# Substitutions in a minibinder against protoporphyrinogen IX dehydrogenase

The starting design was a 64-residue helical minibinder modelled against bacterial protoporphyrinogen IX dehydrogenase [quinone].

Target sequence: MQKTIIVYSSVDGHTKEICQKIASQLEHQVDIVSVDDNPMIEDYDRIIIGASIRYGKYRESLFDFIDKNKNTIDTKKNAFFSVNVVARKKEKNKPETNPYVSKFLKNTNWIPKKIGVFAGKIDYPKYKLLDKYAIKFIMRITKGPTDTSKTYEFTDWDMVIEFARNI

Starting binder: MNSEVQERLLEVLDRHGGDQPRVSWTIRAILDMTDDEEKAKAAVRKLARFAGPEFARELLREAS

Predicted starting complex, target first:
């Protein structure tokens, strides 16, 4: 019986929500575990790794986990997905056009068998004051939303479902 | 954006951005999200006022 683990790296819970949607589309056992728990993956048939961007970077624990487990991951069905606000733009919402997918691939020797990229969200009310205004400035320059009293979710859930059905 | 200006700005961020991480990641985000070089340079020039003097000088040089 097929057994899947989704290992996620997240700072705000949205990547975990995406993991839960992916798991809901699979008809077998799916475990969802934070990369920070350093899970054992040897007993799974499929390894999915999902990661979000904060301050323009993935967390180093993501790459430490992948480097430690690369040989195991390579022998199994595997996929990666990135969650980043840049993917809200249609011209940057595919693995081959998204700069954070490119950044991921440049920082690891792992070549995932399947790659997805999903837009995340901007939750202005939860940000520290200076980060809030920095993000507002970025959004103004890049033609995104700037009302700092609001939360903006950009995730195209149909794309998440499609990814889940093709891995 | 993928240009010689972008590469030089990223090098400036590598040298100075650790001491001013908010300025650094704001610039990186702008470079990642826009393909309009002149708009990116203008934004960098505005952000340089929040950088220390050596960081600002190099930012303004590359964004001129």
């Amino acid at each position: 019986m097929q057994k899947t683990i989704i290992v996620y790296s997240s700072v705000d819970g949205h990547t975990k929500e995406i993991c839960q949607k992916i798991a809901s589309q699979l008809e077998h056992q799916v475990d969802i575990v934070s990369v920070d728990d350093n899970p054992m993956i040897e007993d799974y048939d499929r390894i999915i790794i999902g990661a979000s961007i904060r301050y323009g970077k993935y967390r180093e624990s993501l790459f430490d986990f992948i480097d430690k487990n690369k040989n195991t991951i390579d022998t199994k069905k595997n996929a990666f997905f990135s969650v980043n606000v840049v993917a809200r733009k249609k011209e940057k919402n595919k693995p081959e056009t998204n700069p954070y997918v490119s950044k991921f691939l440049k920082n690891t020797n792992w070549i995932p068998k399947k790659i997805g990229v999903f837009a995340g969200k901007i939750d202005y009310p939860k940000y520290k004051l200076l980060d809030k205004y920095a993000i507002k400035f970025i959004m103004r320059i890049t033609k995104g939303p700037t009302d700092t009293s609001k939360t903006y979710e950009f995730t195209d859930w149909d794309m998440v479902i499609e990814f889940a059905r093709n891995i | 954006m993928n240009s010689e200006v972008q590469e030089r700005l990223l090098e400036v961020l590598d040298r100075h951005g650790g001491d001013q991480p908010r300025v650094s990641w704001t610039i990186r985000a702008i470079l990642d999200m826009t393909d309009d070089e002149e708009k990116a340079k203008a934004a960098v020039r505005k952000l340089a006022r929040f950088a220390g003097p050596e960081f600002a000088r190099e930012l303004l040089r590359e964004a001129s």

The binder laid its second helix along the target's L130–T142 helix. Binder W25, T26, A29 and I30 surrounded the target's I138, M33 reached V86, M139 and T142, and the third helix covered F137 and I141. At the edges, binder R22 paired with the target's D131, and D32 hydrogen-bonded to Y100.

All structures and binding effects here are computed estimates that await experimental confirmation. Each design was compared with the parent sequence, the best up to that point.

## A29G and L47I

Introducing A29G and L47I decreased the predicted affinity. Binder I47 still rested on the target's F137, but G29 nearly lost contact with I138. Glycine removes a packing methyl and destabilizes helices, a plausible cause, though neither substitution was tested alone.

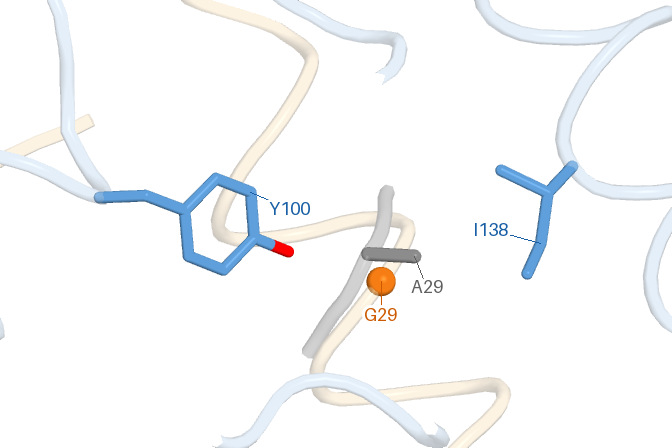
A29G near the target's Y100 and I138, with the old side chain gray, the new orange and target residues blue. Dashes in these pictures mark polar contacts in a single prediction; the text follows the consensus of the predictions, so the two can differ.

## M1N and I30L

With M1N and I30L, the complex was expected to form far less readily. No reliable pose emerged, so the explanation is uncertain. Binder M1 had only grazed the target's K92, whereas I30 had packed against F137, I138 and I141, making leucine's different branching the likelier problem.

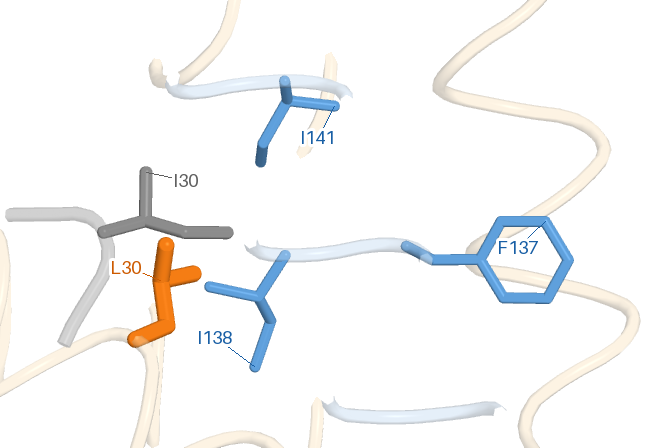
I30L with the target's F137, I138 and I141.

## A29E

The A29E variant showed a predicted loss of affinity. The glutamate kept alanine's contact with the target's I138 and hydrogen-bonded to Y100, but binder D32 lost its own bond to that tyrosine. The neighboring carboxylates may have competed for one partner while repelling each other.

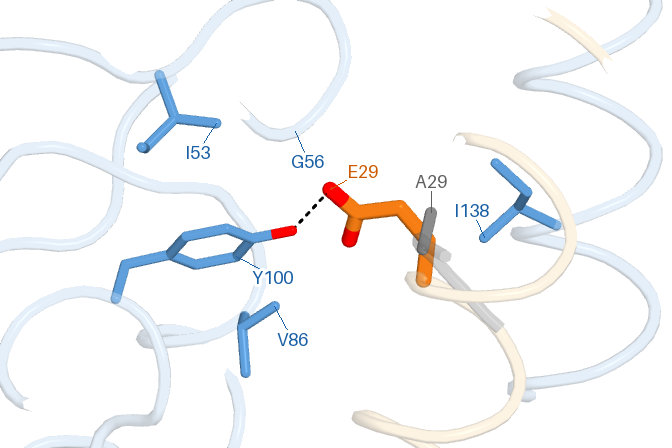
A29E among the target's I53, G56, V86, Y100 and I138.

## R22L and A43G

R22L and A43G left modelled binding about where it was. Binder L22 still touched the target's L130 and A134 but gave up the D131 salt bridge, while G43 drew away from F137 and I141. Binder W25 also left A134. These contacts appeared dispensable, but with no gain the parent sequence stayed.

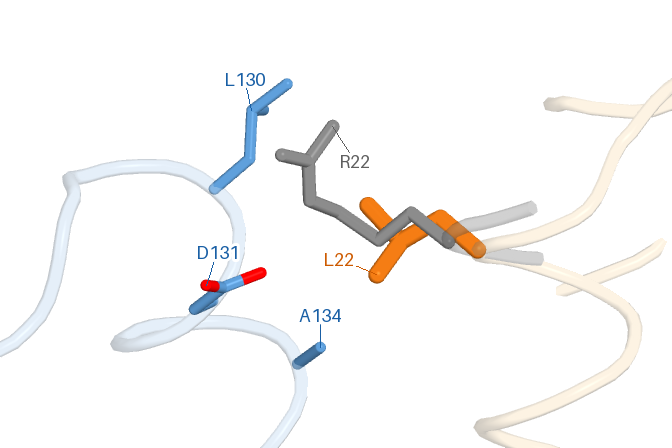
R22L beside the target's L130, D131 and A134.

## V23L and K39R

The model indicated that V23L and K39R strengthened the interface, and both were carried forward. Position 23 made no steady target contact with either residue. Binder K39 had lain on the target's I141, close to the like-charged K143. Arginine kept the packing and hydrogen-bonded to the backbone of R140 and I141, probably capping the end of that helix, although its contribution was not isolated. Among other shifts, binder D32 gained contact with V86 and lost its Y100 bond.

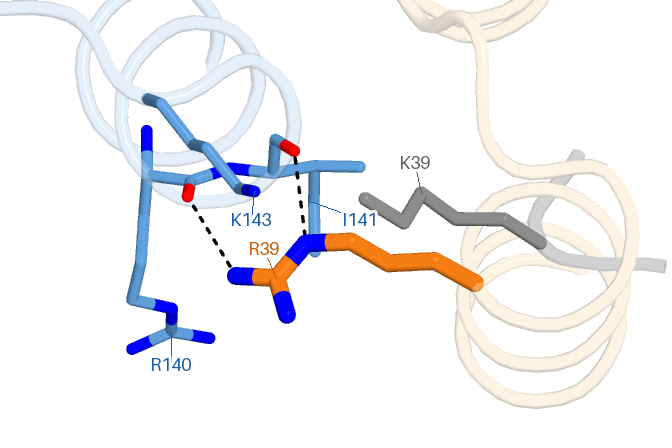
K39R with the target's R140, I141 and K143.

## A43W

Introducing A43W sharply decreased the predicted affinity. Tryptophan touched the target's F137 and I141, as alanine had, but binder I30 lost F137 and I138, and M33 lost V85. The indole apparently crowded the central packing at a site where glycine had been tolerated.

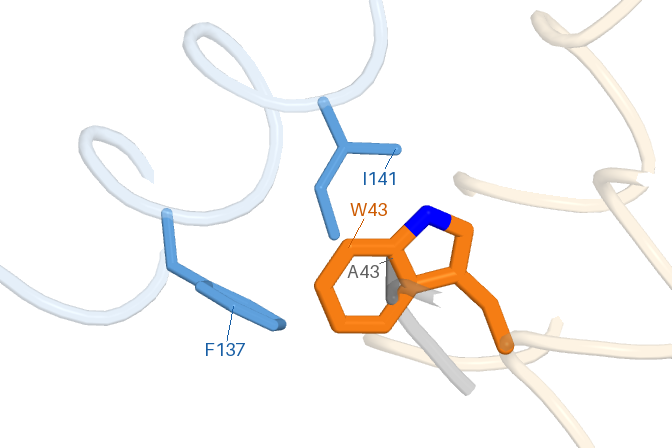
A43W against the target's F137 and I141.

## T26H

With T26H, the complex was predicted to form much less readily. Binder T26 had packed against the target's I138, and a larger polar ring may not fit there. Without a dependable pose for the variant, that remains conjecture.

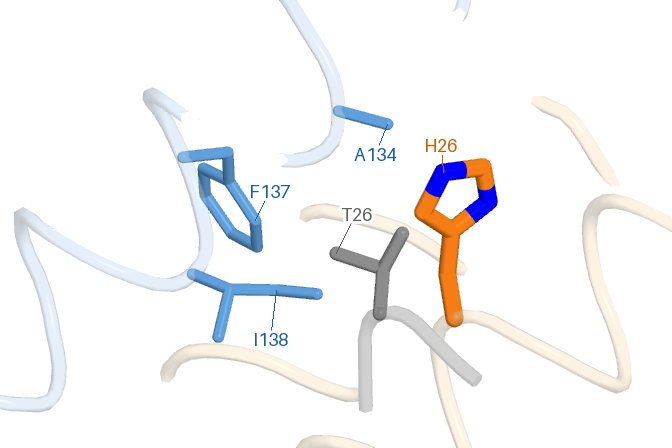
T26H near the target's A134, F137 and I138.

## I30V and M33D

The I30V and M33D variant suffered a large predicted affinity loss. The shorter V30 no longer reached the target's F137. Binder D33 formed salt bridges with R88 and K89 but surrendered methionine's contacts with V85 and M139. Exposed ion pairs probably repaid little of the lost hydrophobic packing, though either substitution could have dominated.

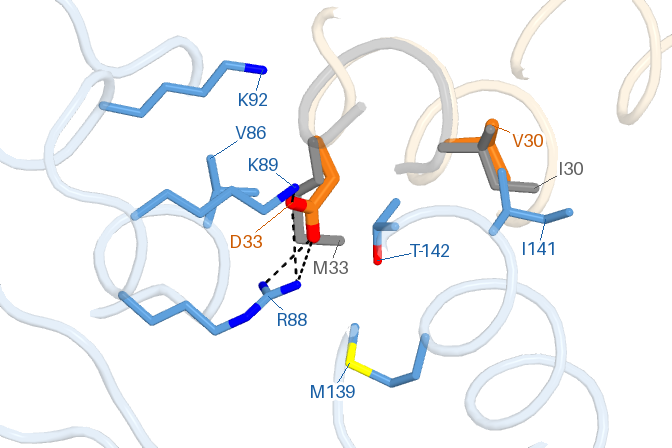
M33D and I30V with the target's V86, R88, K89, K92, M139, I141 and T142.

## T34S

What T34S did to computed binding was strengthen it, and it joined the parent sequence. In the binder's loop, threonine had brushed the target's I141 and T142; serine brushed only T142. Neighboring D35 gained a salt bridge with the target's K143 and moved away from the like-charged E91, while binder R22 hydrogen-bonded to Y55. The benefit was probably indirect, perhaps from the loop settling differently.

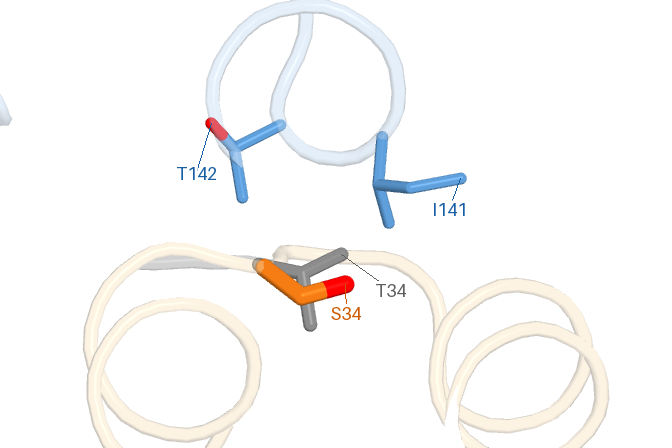
T34S beside the target's I141 and T142.

## R22K

In the model, R22K left the interface about as strong, and it was not adopted. Lysine kept the salt bridge to the target's D131 and the packing on Y55, but lost the Y55 hydrogen bond and the L130 contact. This edge seemed not to need arginine specifically.

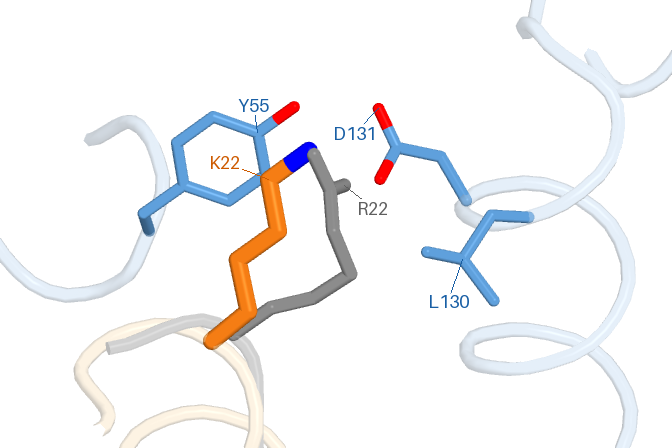
R22K with the target's Y55, L130 and D131.

## A29E and D32Y

Introducing A29E with D32Y increased the predicted affinity, and both were retained. Binder E29 again touched the target's I138 and hydrogen-bonded to Y100. Y32 preserved aspartate's contacts with V86 and P99 and its backbone bond to K92, and added packing against Y100.

A29E alone had been unfavorable in an earlier parent sequence. Replacing D32 plausibly removed a repelling charge while supplying an aromatic surface, but D32Y was never tested alone.

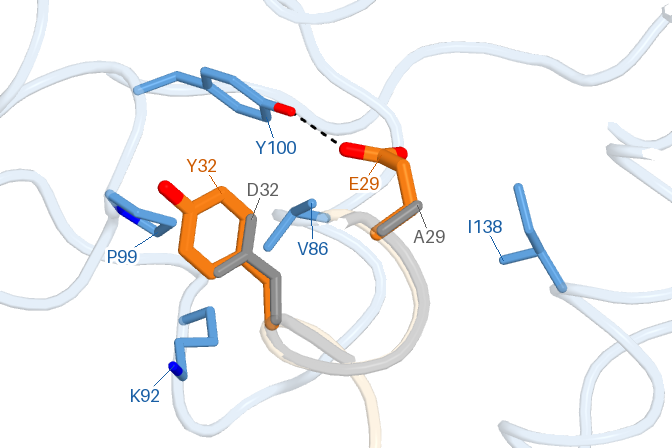
D32Y and A29E among the target's V86, K92, P99, Y100 and I138.

## R22M and K46L

With R22M and K46L, the complex was expected to form about as readily, so the parent sequence stood. Binder M22 traded the salt bridge for packing along the target's Y55, L130 and D131, and L46 touched F137 as lysine had. Neither position appeared to depend on positive charge.

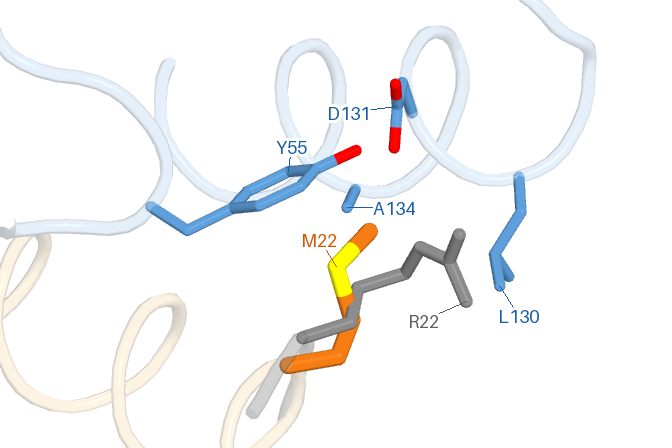
R22M near the target's Y55, L130, D131 and A134.

## W25V and M33F

The W25V and M33F variant showed a steep predicted loss of affinity. The binder adopted a different pose, with neither new residue in steady contact. Valine was probably too short to span the target's Y55, I135 and I138, and phenylalanine may have been too rigid for methionine's site between V86 and M139. Their effects could not be separated.

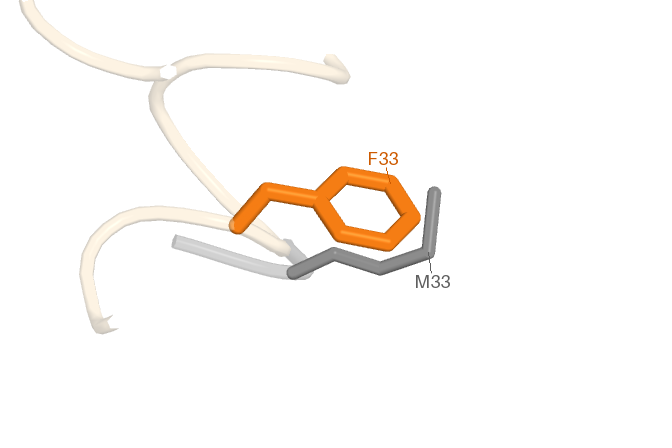
M33F, with the old binder laid onto the new pose and no target residue close enough to draw.

## E29R

E29R greatly weakened modelled binding. Arginine still touched the target's I138 but lost the Y100 hydrogen bond, and binder W25 lost contact with I138. A long cation probably suited neither the space nor the tyrosine hydroxyl as well as glutamate had.

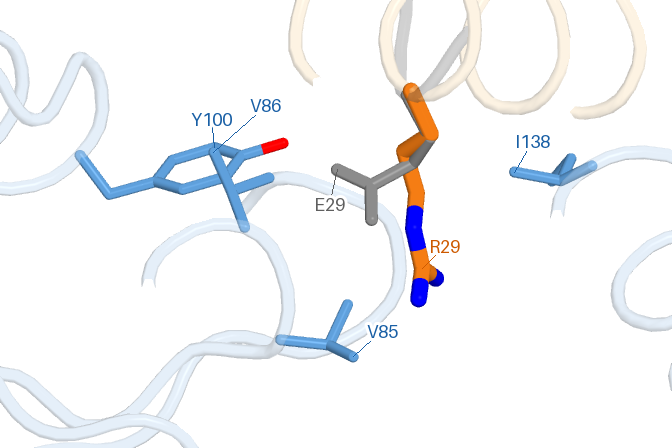
E29R among the target's V85, V86, Y100 and I138.

## N2E

The model had N2E leaving the interface essentially intact, and it was not kept. Binder N2 had only skimmed the target's K92, and glutamate made no lasting contact, so the terminus offered little despite the nearby opposite charge.

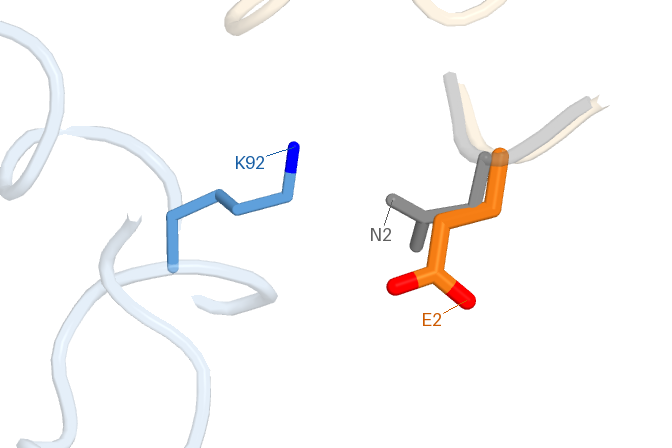
N2E and the target's K92.

## W25F

Introducing W25F left the predicted affinity about unchanged, and tryptophan stayed. Phenylalanine held the target's Y55 and I138, exchanging I135 for G56. A smaller aromatic ring apparently filled this site adequately.

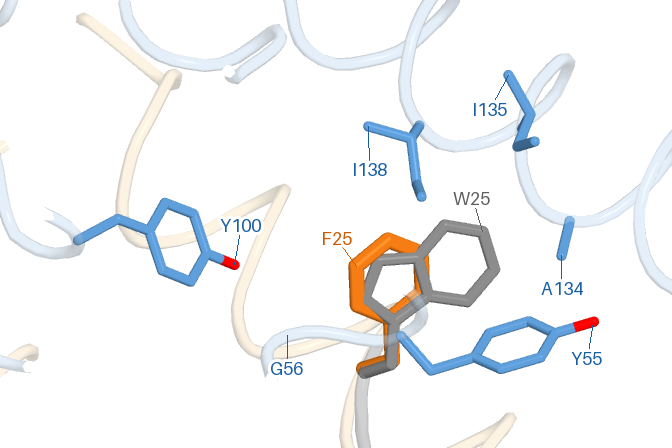
W25F with the target's Y55, G56, Y100, A134, I135 and I138.

## The final design

The best design carried V23L, A29E, D32Y, T34S and K39R. It was predicted to bind far better than the start, with a confidently modelled interface.

Final binder: MNSEVQERLLEVLDRHGGDQPRLSWTIREILYMSDDEERAKAAVRKLARFAGPEFARELLREAS

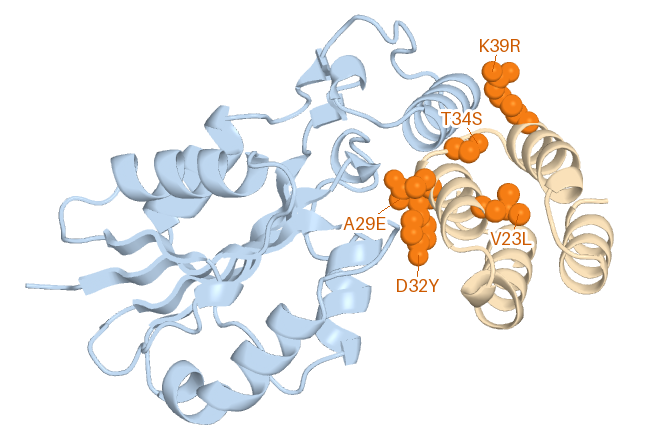
The final complex, with the target pale blue, the binder pale orange and side chains that differ from the start as orange spheres.

## What this target wants from a binder

The predictions favored close hydrophobic packing around the target's F137, I138 and I141: an aromatic at binder position 25, threonine at 26, isoleucine at 30 and a small residue at 43. Methionine at 33 bridged the target's V86 and M139, although the evidence for keeping I30 and M33 came from paired substitutions.

Around that core, they favored binder E29 together with Y32 against the target's Y100, R39 (tested alongside L23) at the backbone of R140 and I141, and serine at loop position 34. Binder positions 2, 22 and 46 tolerated the changes tried.

The predictions argued against bulky rings at 26 or 43, arginine at 29, and acids at both 29 and 32. More tentatively, they discouraged glycine at 29, valine at 25, and trading core packing for salt bridges.